A tryptophan, with a histidine one helical turn away, sat at the site where a nanobody was modeled against a DUF2508 domain-containing protein from Paenibacillus. The structures were computed, so every effect on binding described here is a prediction, not a measurement.

Target sequence: MKLWKWEIGSKKERLQREAVEQDRLLLVEEIRKAHMEWEVAQRRFDYVVEKEQIDYAIFALEAAEKRFEMLLKQAKNLNISAKEVCAARSMEVSS

Starting nanobody: QVQLVESGGGLVQAGGSLRLSCAASRRTLRRHNMAWFRQAPGKEREFVAKIGYLLGDITYGDSVKGRFTISRDNAEYLVYLQMDSLKPEDTAVYYCAAGSKYWGLENPEDWKYWGQGTQVTVSS

Modelled complex:
């Protein structure tokens, strides 16, 4: 990142916006990971038939659901829309 | 194999109401996001409504907002579509769908499991 000379107030406002945007992008990436892990746990649960494996699969699925649910609630609290999570284009503008 | 079964379709006068039901036959489908789509003759499948599994979040298509209500019965694992103030333009085959995606959900390609559909006909 190249540093440019700016007025102090304008520079502070720009840096603050960039930090907020980076926090949103990090949360979106965590949501995508949690979503994938939840889908994997669902598929694993579909295929298990042995009792001990069923118990493990249920706990793993419930853990993945709780993590994903928690991250979705964080996204709502930050007013991150479903379109922002889906639209990688709106999150790419930082280049 | 049929894993989702719709019911409640039929013939109704304009201005009337119907309630559609969708039952999931497999245990894991009961832990999925659920949606209703519809398809009129000669048209593409159109998004009607969605209800999320984890948060219970609801989205409606623009053409049905304020007239249709989606709901879920957790005890019986049923999803309903209450359709009020029906218009001839609502005439279509209505499909129940299930999936695990949380984004881009107005496209039929985002949904993995489908029912066979139930006919709704609204006469003038």
């Amino acid at each position: 990142m190249k540093l440019w000379k700016w007025e102090i107030g304008s520079k502070k406002e720009r840096l603050q916006r960039e930090a907020v945007e980076q926090d949103r992008l990090l949360l979106v990436e965590e949501i995508r990971k949690a979503h994938m892990e939840w889908e994997v746990a669902q598929r694993r649960f579909d295929y298990v038939v042995e009792k001990e494996q069923i118990d493990y699969a249920i706990f793993a699925l419930e853990a993945a659901e709780k993590r994903f649910e928690m991250l979705l609630k964080q996204a709502k609290n930050l007013n991150i829309s479903a379109k922002e999570v889906c639209a990688a284009r709106s999150m790419e503008v930082s280049s | 194999q049929v894993q989702l079964v719709e019911s409640g379709g039929g013939l109704v006068q304009a201005g009337g109401s119907l309630r559609l039901s969708c039952a999931a036959s497999r245990r894991t489908l009961r832990r999925h996001n659920m949606a209703w789509f519809r398809q009129a003759p000669g048209k593409e499948r159109e998004f009607v409504a969605k209800i999320g599994y984890l948060l219970g979040d609801i989205t409606y298509g623009d053409s049905v907002k304020g007239r249709f209500t989606i709901s879920r019965d957790n005890a019986e694992y049923l999803v309903y579509l209450q359709m009020d103030s029906l218009k001839p333009e609502d005439t279509a085959v209505y499909y129940c769908a299930a999936g695990s995606k949380y984004w881009g959900l107005e496209n039929p390609e985002d949904w993995k499991y489908w029912g066979q559909g139930t006919q709704v006909t609204v006469s003038s």

Numbering is sequential along each chain and follows no antibody scheme. That tryptophan and histidine, target W38 and H35, met the binder's third recognition loop, CDR3. CDR2 lay against target F68 and L72, while CDR1 reached target Q42, F45 and D46. Each trial mutated the running best, initially the starting nanobody.

## Trial 1: Y102S

With Y102S in CDR3, predicted affinity fell, and the mutation was dropped. The tyrosine ring had rested on target F68 and L72, whereas the serine variant could not be placed reliably. A small polar side chain probably left this hydrophobic patch uncovered.

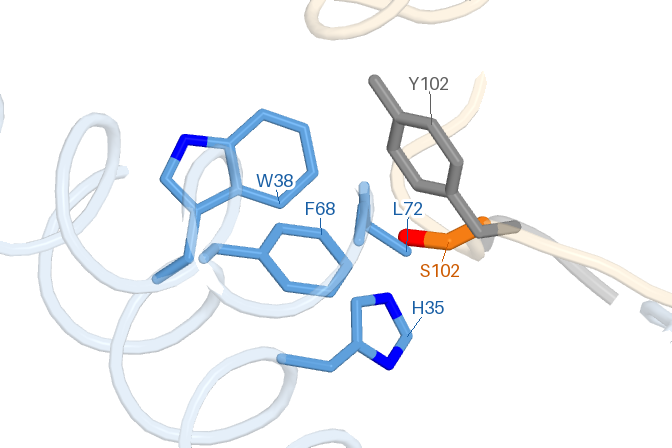
Y102S laid onto the earlier pose, with the old side chain gray, the new one orange, and target H35, W38, F68 and L72 blue. Each close-up shows one of several predicted models, with close polar atoms joined by dashes; the text follows the consensus of the predictions, so the two can differ.

## Trial 2: L55V and K101L

Pairing L55V in CDR2 with K101L in CDR3 left predicted binding about unchanged, and neither was kept. The shorter valine still met target L72 but no longer reached K73, and binder H32 gained a hydrogen bond to target Q42. Lysine and leucine at 101 both merely grazed the target, suggesting a peripheral position.

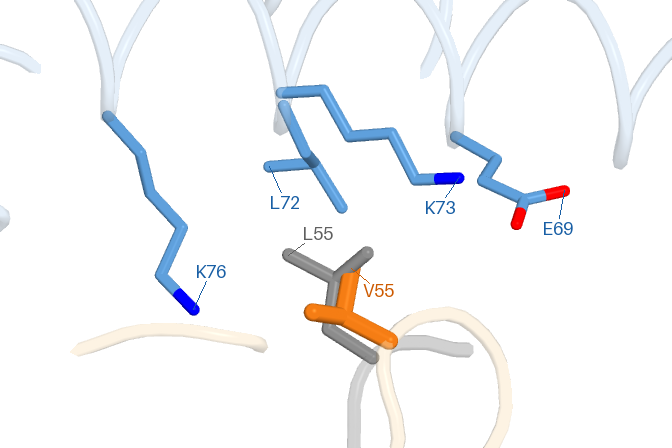
L55V beside target E69, L72, K73 and K76.

## Trial 3: S100W

The CDR3 mutation S100W ranked about level with the running best and was set aside. Serine had hydrogen-bonded to target E39 and, through its backbone, to H35. Tryptophan instead spread across target W38, E39, Q42 and D46. Binder Y102 and Y113 gained hydrogen bonds to target H35 and D46 respectively, but binder R26 and T28 lost their hold on D46. Gains and losses may have canceled.

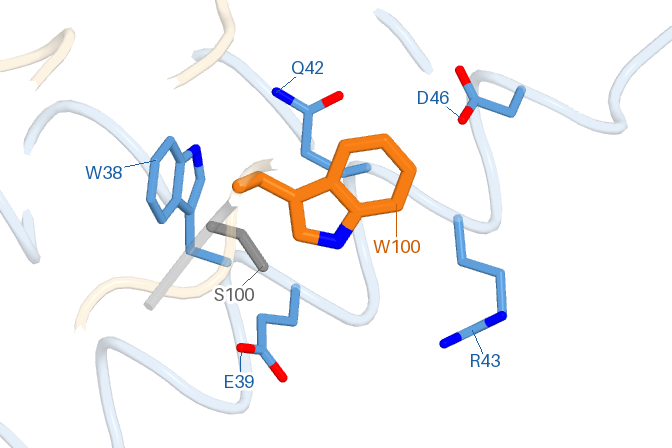
S100W with target W38, E39, Q42, R43 and D46.

## Trial 4: G99T

Predicted affinity rose with G99T in CDR3, and this variant became the running best. Neither residue made steady contact with the target. Elsewhere, binder R31 settled against target E65, and binder K112 no longer sat near the like-charged target R43. Threonine restricts the backbone more than glycine does, so it may have helped by shaping the loop.

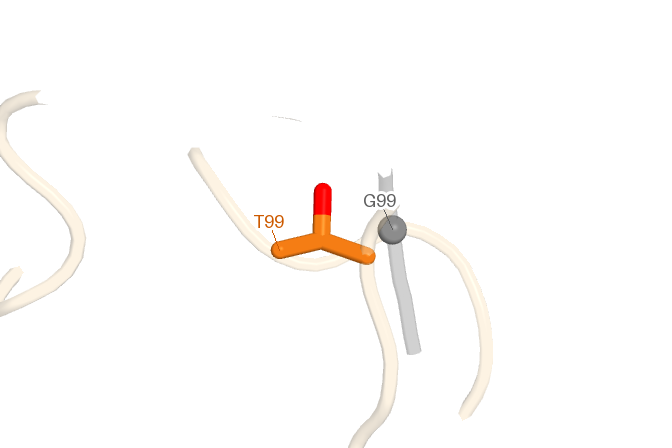
G99T, with no target residue close enough to draw.

## Trial 5: L54R

L54R in CDR2 was expected to reduce affinity sharply and was discarded. Leucine had nestled against target E65, F68 and L72; with arginine, no dependable binding arrangement emerged. Despite the nearby glutamate, a long, charged side chain probably fitted poorly against the two hydrophobic residues.

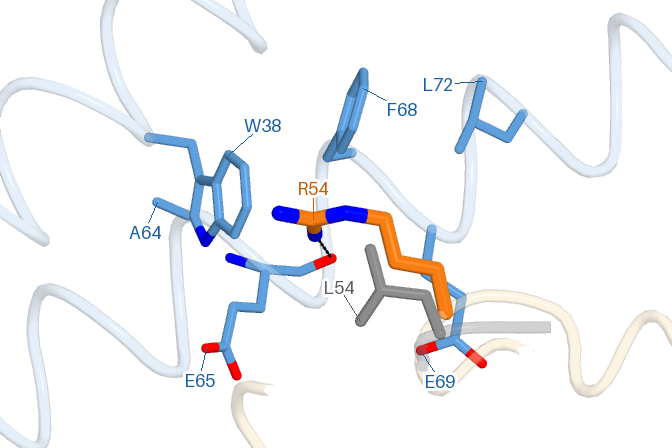
L54R among target W38, E65, F68, E69 and L72.

## Trial 6: T28S

Predicted binding was essentially unchanged by T28S in CDR1, so threonine stayed. Serine preserved the hydrogen bond to target D46 but gave up packing against F45 and D46. Both side chains carry a hydroxyl, and threonine's extra methyl group apparently added little.

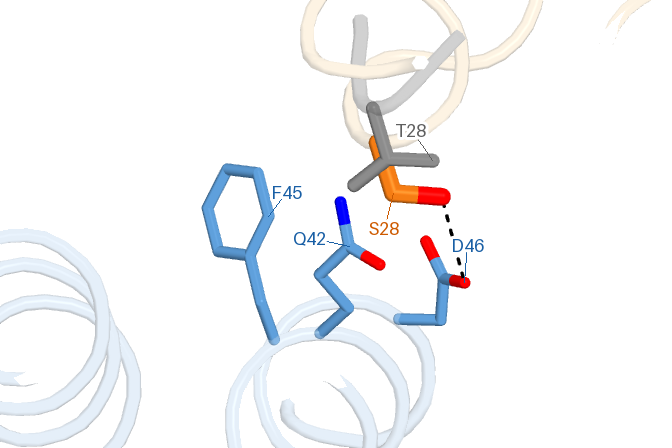
T28S near target Q42, F45 and D46.

## Trial 7: L54Y

The L54Y variant ranked far lower and was not kept. Leucine's fit against target E65, F68 and L72 gave way to an uncertain placement of the binder. Tyrosine and arginine are both larger and more polar than leucine, so the two results suggested a snug hydrophobic space.

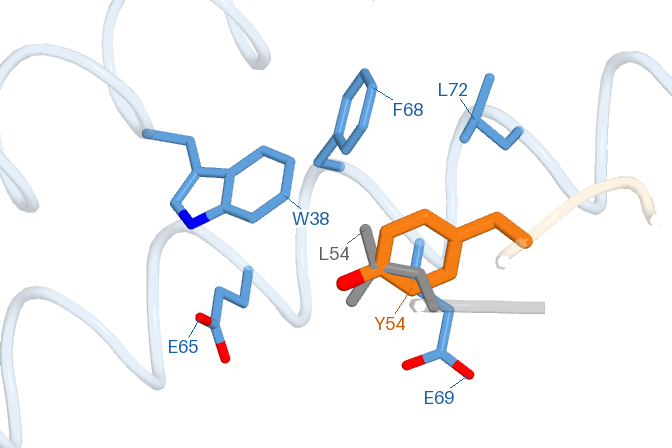
L54Y among target W38, E65, F68, E69 and L72.

## Trial 8: G52T

G52T in CDR2 improved predicted binding and joined G99T in the running best. Position 52 had no steady target contact before or after, but binder D57 gained a salt bridge to target K76. Replacing a flexible glycine may have positioned the loop so that these opposite charges could pair.

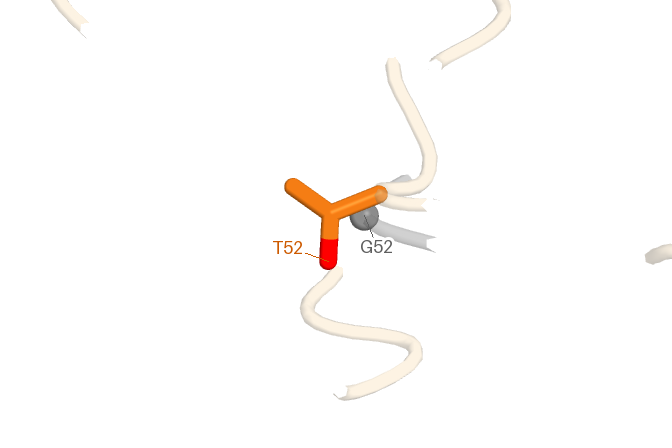
G52T, with no target residue near enough to show.

## Trial 9: L55Y

Predicted binding was much weaker with L55Y, and leucine was retained. Tyrosine kept the packing against target L72 and K73, leaned on E69 and hydrogen-bonded to its backbone. Binder Y53 and Y102 also gained contacts. In CDR1, however, R27 lost its hydrogen bond to target V48, and R31 and H32 lost theirs to target Q42. The bulky ring may have shifted the binder at that loop's expense.

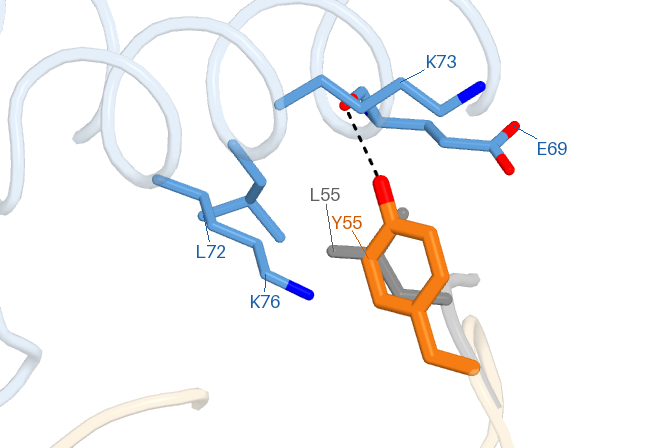
L55Y beside target E69, L72, K73 and K76.

## Trial 10: L55I

L55I ranked lower and was dropped. Like leucine, isoleucine lay against target L72 and K73. Binder Y53 gained a hydrogen bond to target E65, but binder H32 parted from target Q42, and binder W103 from target F68. Branching near the backbone could not alone explain this, since the similarly branched valine had been tolerated alongside K101L. Branching and size may have mattered together.

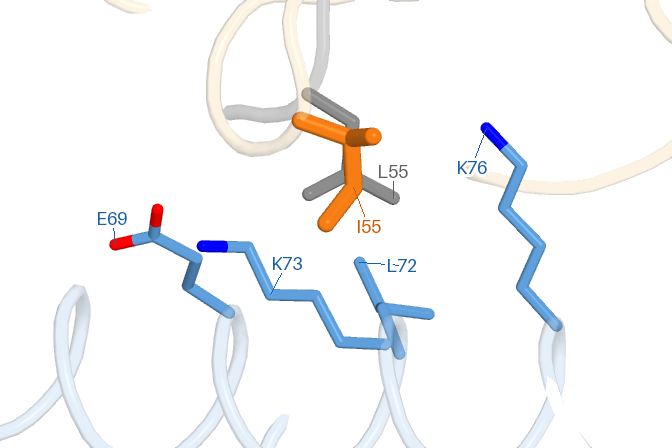
L55I with target E69, L72, K73 and K76.

## Trial 11: H32F and W103F

When H32F in CDR1 was combined with W103F in CDR3, predicted affinity fell, and the pair was rejected. Phenylalanine at 32 could not make histidine's hydrogen bond to target Q42. The smaller ring at 103 kept target A82, V85 and C86 and added L72, but lost I31, H35 and F68. Binder Y53 gained contacts while binder R27 and T28 lost some. This trial could not separate the two mutations' effects.

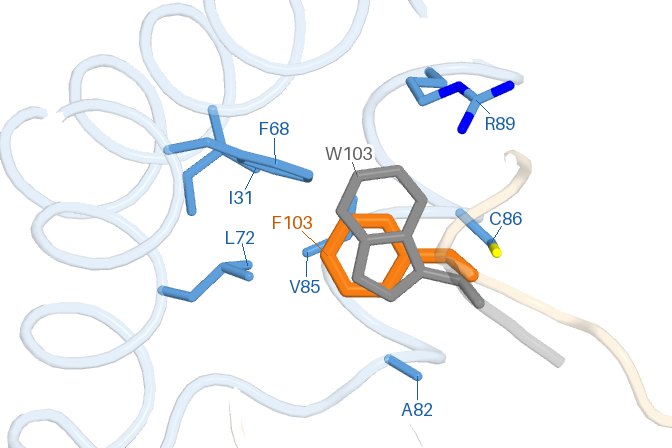
W103F among target I31, F68, L72, A82, V85 and C86.

## Trial 12: R26V, L55R, D57Y and K101I

Together, R26V, L55R, D57Y and K101I, spanning all three loops, greatly reduced predicted binding and were discarded. The variant had no reliable modeled position. It removed the charges that had paired binder R26 with target D46 and binder D57 with target K76, and put arginine where leucine had met target L72 and the positively charged K73. Any of these changes could have contributed.

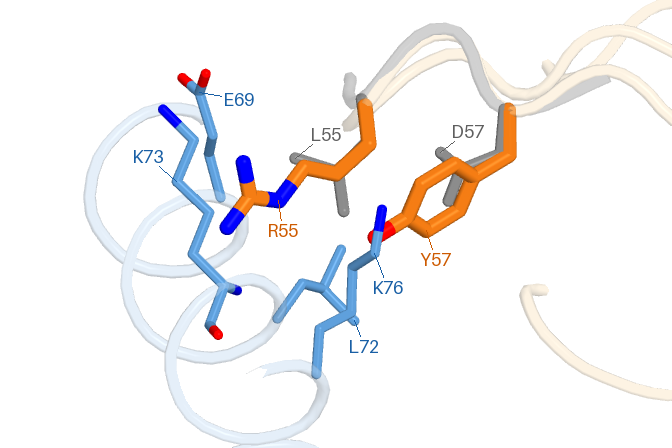
L55R and D57Y laid onto the earlier pose, with target E69, L72, K73 and K76.

## Trial 13: H32Q and W103F

H32Q with W103F was expected to enhance affinity, and both entered the running best. Glutamine kept the hydrogen bond to target Q42 and also packed against it. Binder F103 covered less than tryptophan had, retaining target A82, V85 and C86, while binder S100 and Y102 gained packing on target W38 and H35 respectively. This variant differed from that of trial 11 only at 32, so glutamine was favored over phenylalanine there, plausibly for its hydrogen-bonding amide. The effect of W103F alone remained unknown.

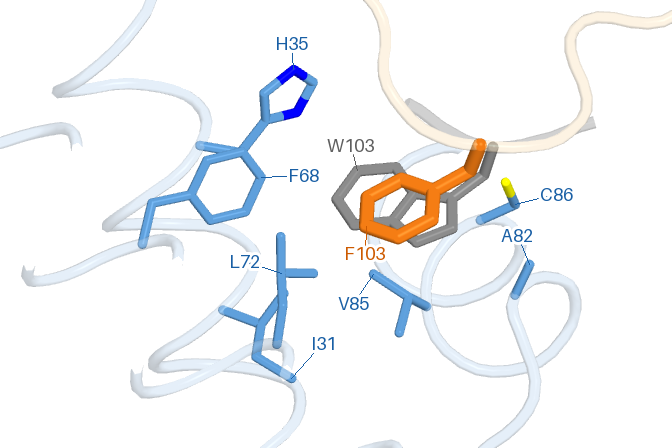
W103F among target I31, H35, F68, L72, A82, V85 and C86.

## Trial 14: T28S, K101N, G104A and L105E

A variant combining T28S with the CDR3 mutations K101N, G104A and L105E ranked higher and became the running best. Binder S28 kept only the hydrogen bond to target D46. Binder N101 and E105 just brushed the target, and A104 made no steady contact. Elsewhere, binder Y102 gained a backbone hydrogen bond to target H35 and replaced binder S100 against target W38, while binder L54 gained packing on target L72. CDR3 may have been reseated, but no single mutation could be credited.

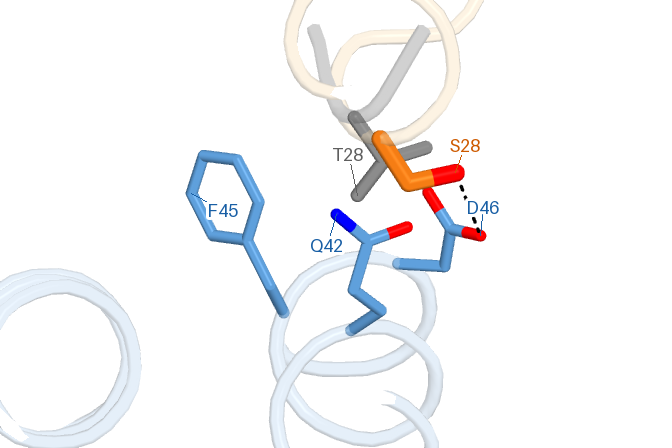
T28S beside target Q42, F45 and D46.

## Trial 15: R27L, Y53T, D57R and K112L

With R27L, Y53T, D57R and K112L, predicted affinity fell steeply, and none was kept. In CDR1, leucine lost arginine's packing on target F45 and its hydrogen bonds to the F45 and V48 backbone. In CDR2, T53 gained contact with target W38, but D57R turned the salt bridge with target K76 into a meeting of positive charges. Binder position 112 stayed off the interface. The changes at 27 and 57 seemed the likeliest causes, though neither was isolated.

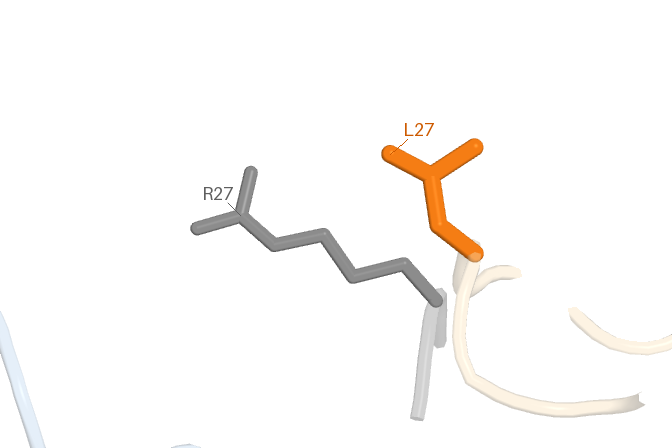
R27L, with the old binder laid onto the new pose and no target residue close enough to draw.

## Trial 16: Y102H

Y102H weakened predicted binding, so tyrosine remained. Histidine kept the backbone hydrogen bond to target H35 and still touched F68 and L72, but lost packing against H35 and W38. Binder Q32, L54 and F103 also lost some packing. Read with Y102S, this suggested that spanning the patch took a large aromatic ring.

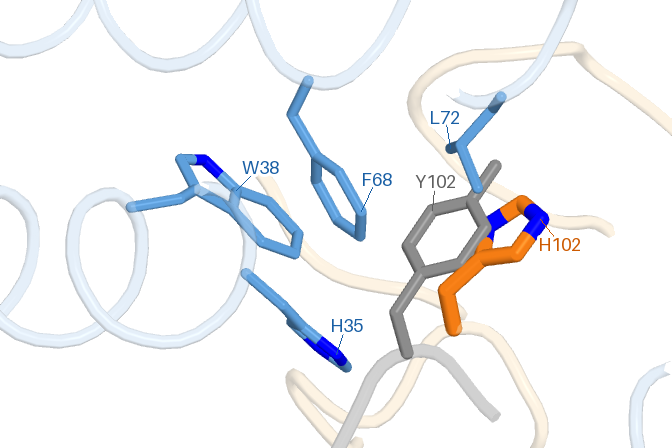
Y102H with target H35, W38, F68 and L72.

## Trial 17: K112D

Reversing a CDR3 charge with K112D left predicted affinity about the same, and the running best stood. Neither side chain steadily touched the target, which probably explained the indifference.

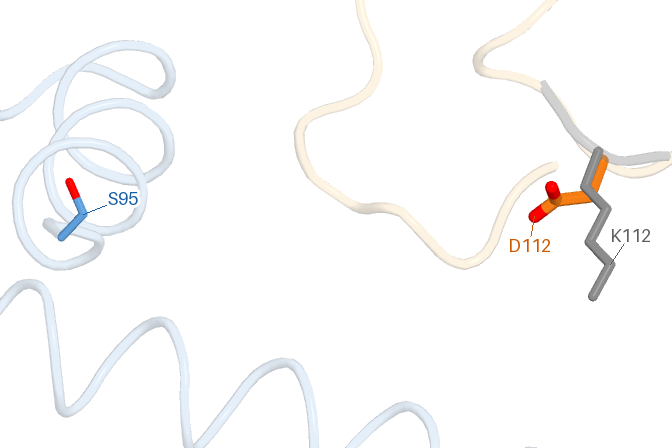
K112D with target S95.

## What the target wanted

The overall best design came from trial 14 and carried T28S, H32Q, G52T, G99T, K101N, W103F, G104A and L105E. It ranked far higher than the start, with moderate confidence in its predicted interface.

Final nanobody: QVQLVESGGGLVQAGGSLRLSCAASRRSLRRQNMAWFRQAPGKEREFVAKITYLLGDITYGDSVKGRFTISRDNAEYLVYLQMDSLKPEDTAVYYCAATSNYFAEENPEDWKYWGQGTQVTVSS

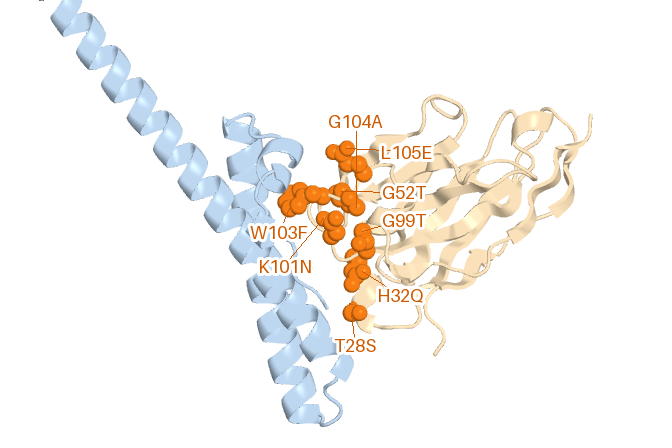
The final complex, with the target pale blue, the binder pale orange and side chains that differ from the start as orange spheres.

The predictions favored a closely fitted hydrophobic center: binder leucines at 54 and 55 along the helix bearing target F68 and L72, tyrosine at 102 spanning target H35, W38, F68 and L72, and an aromatic ring at 103 against target A82, V85 and C86. Around it they favored matched polar groups. Binder R26 and a hydroxyl at 28 met target D46, binder R27 held the target backbone, and binder R31 paired with target E62 and E65. Binder Q32, D57 and S100 engaged target Q42, K76 and E39 respectively. Away from direct contact, threonine was preferred to glycine at binder positions 52 and 99.

In the binder, the predictions argued against arginine or tyrosine at 54, tyrosine or isoleucine at 55, phenylalanine at 32 and smaller side chains at 102. Less certainly, because those mutations came in groups, they also argued against giving up R26, R27 or D57.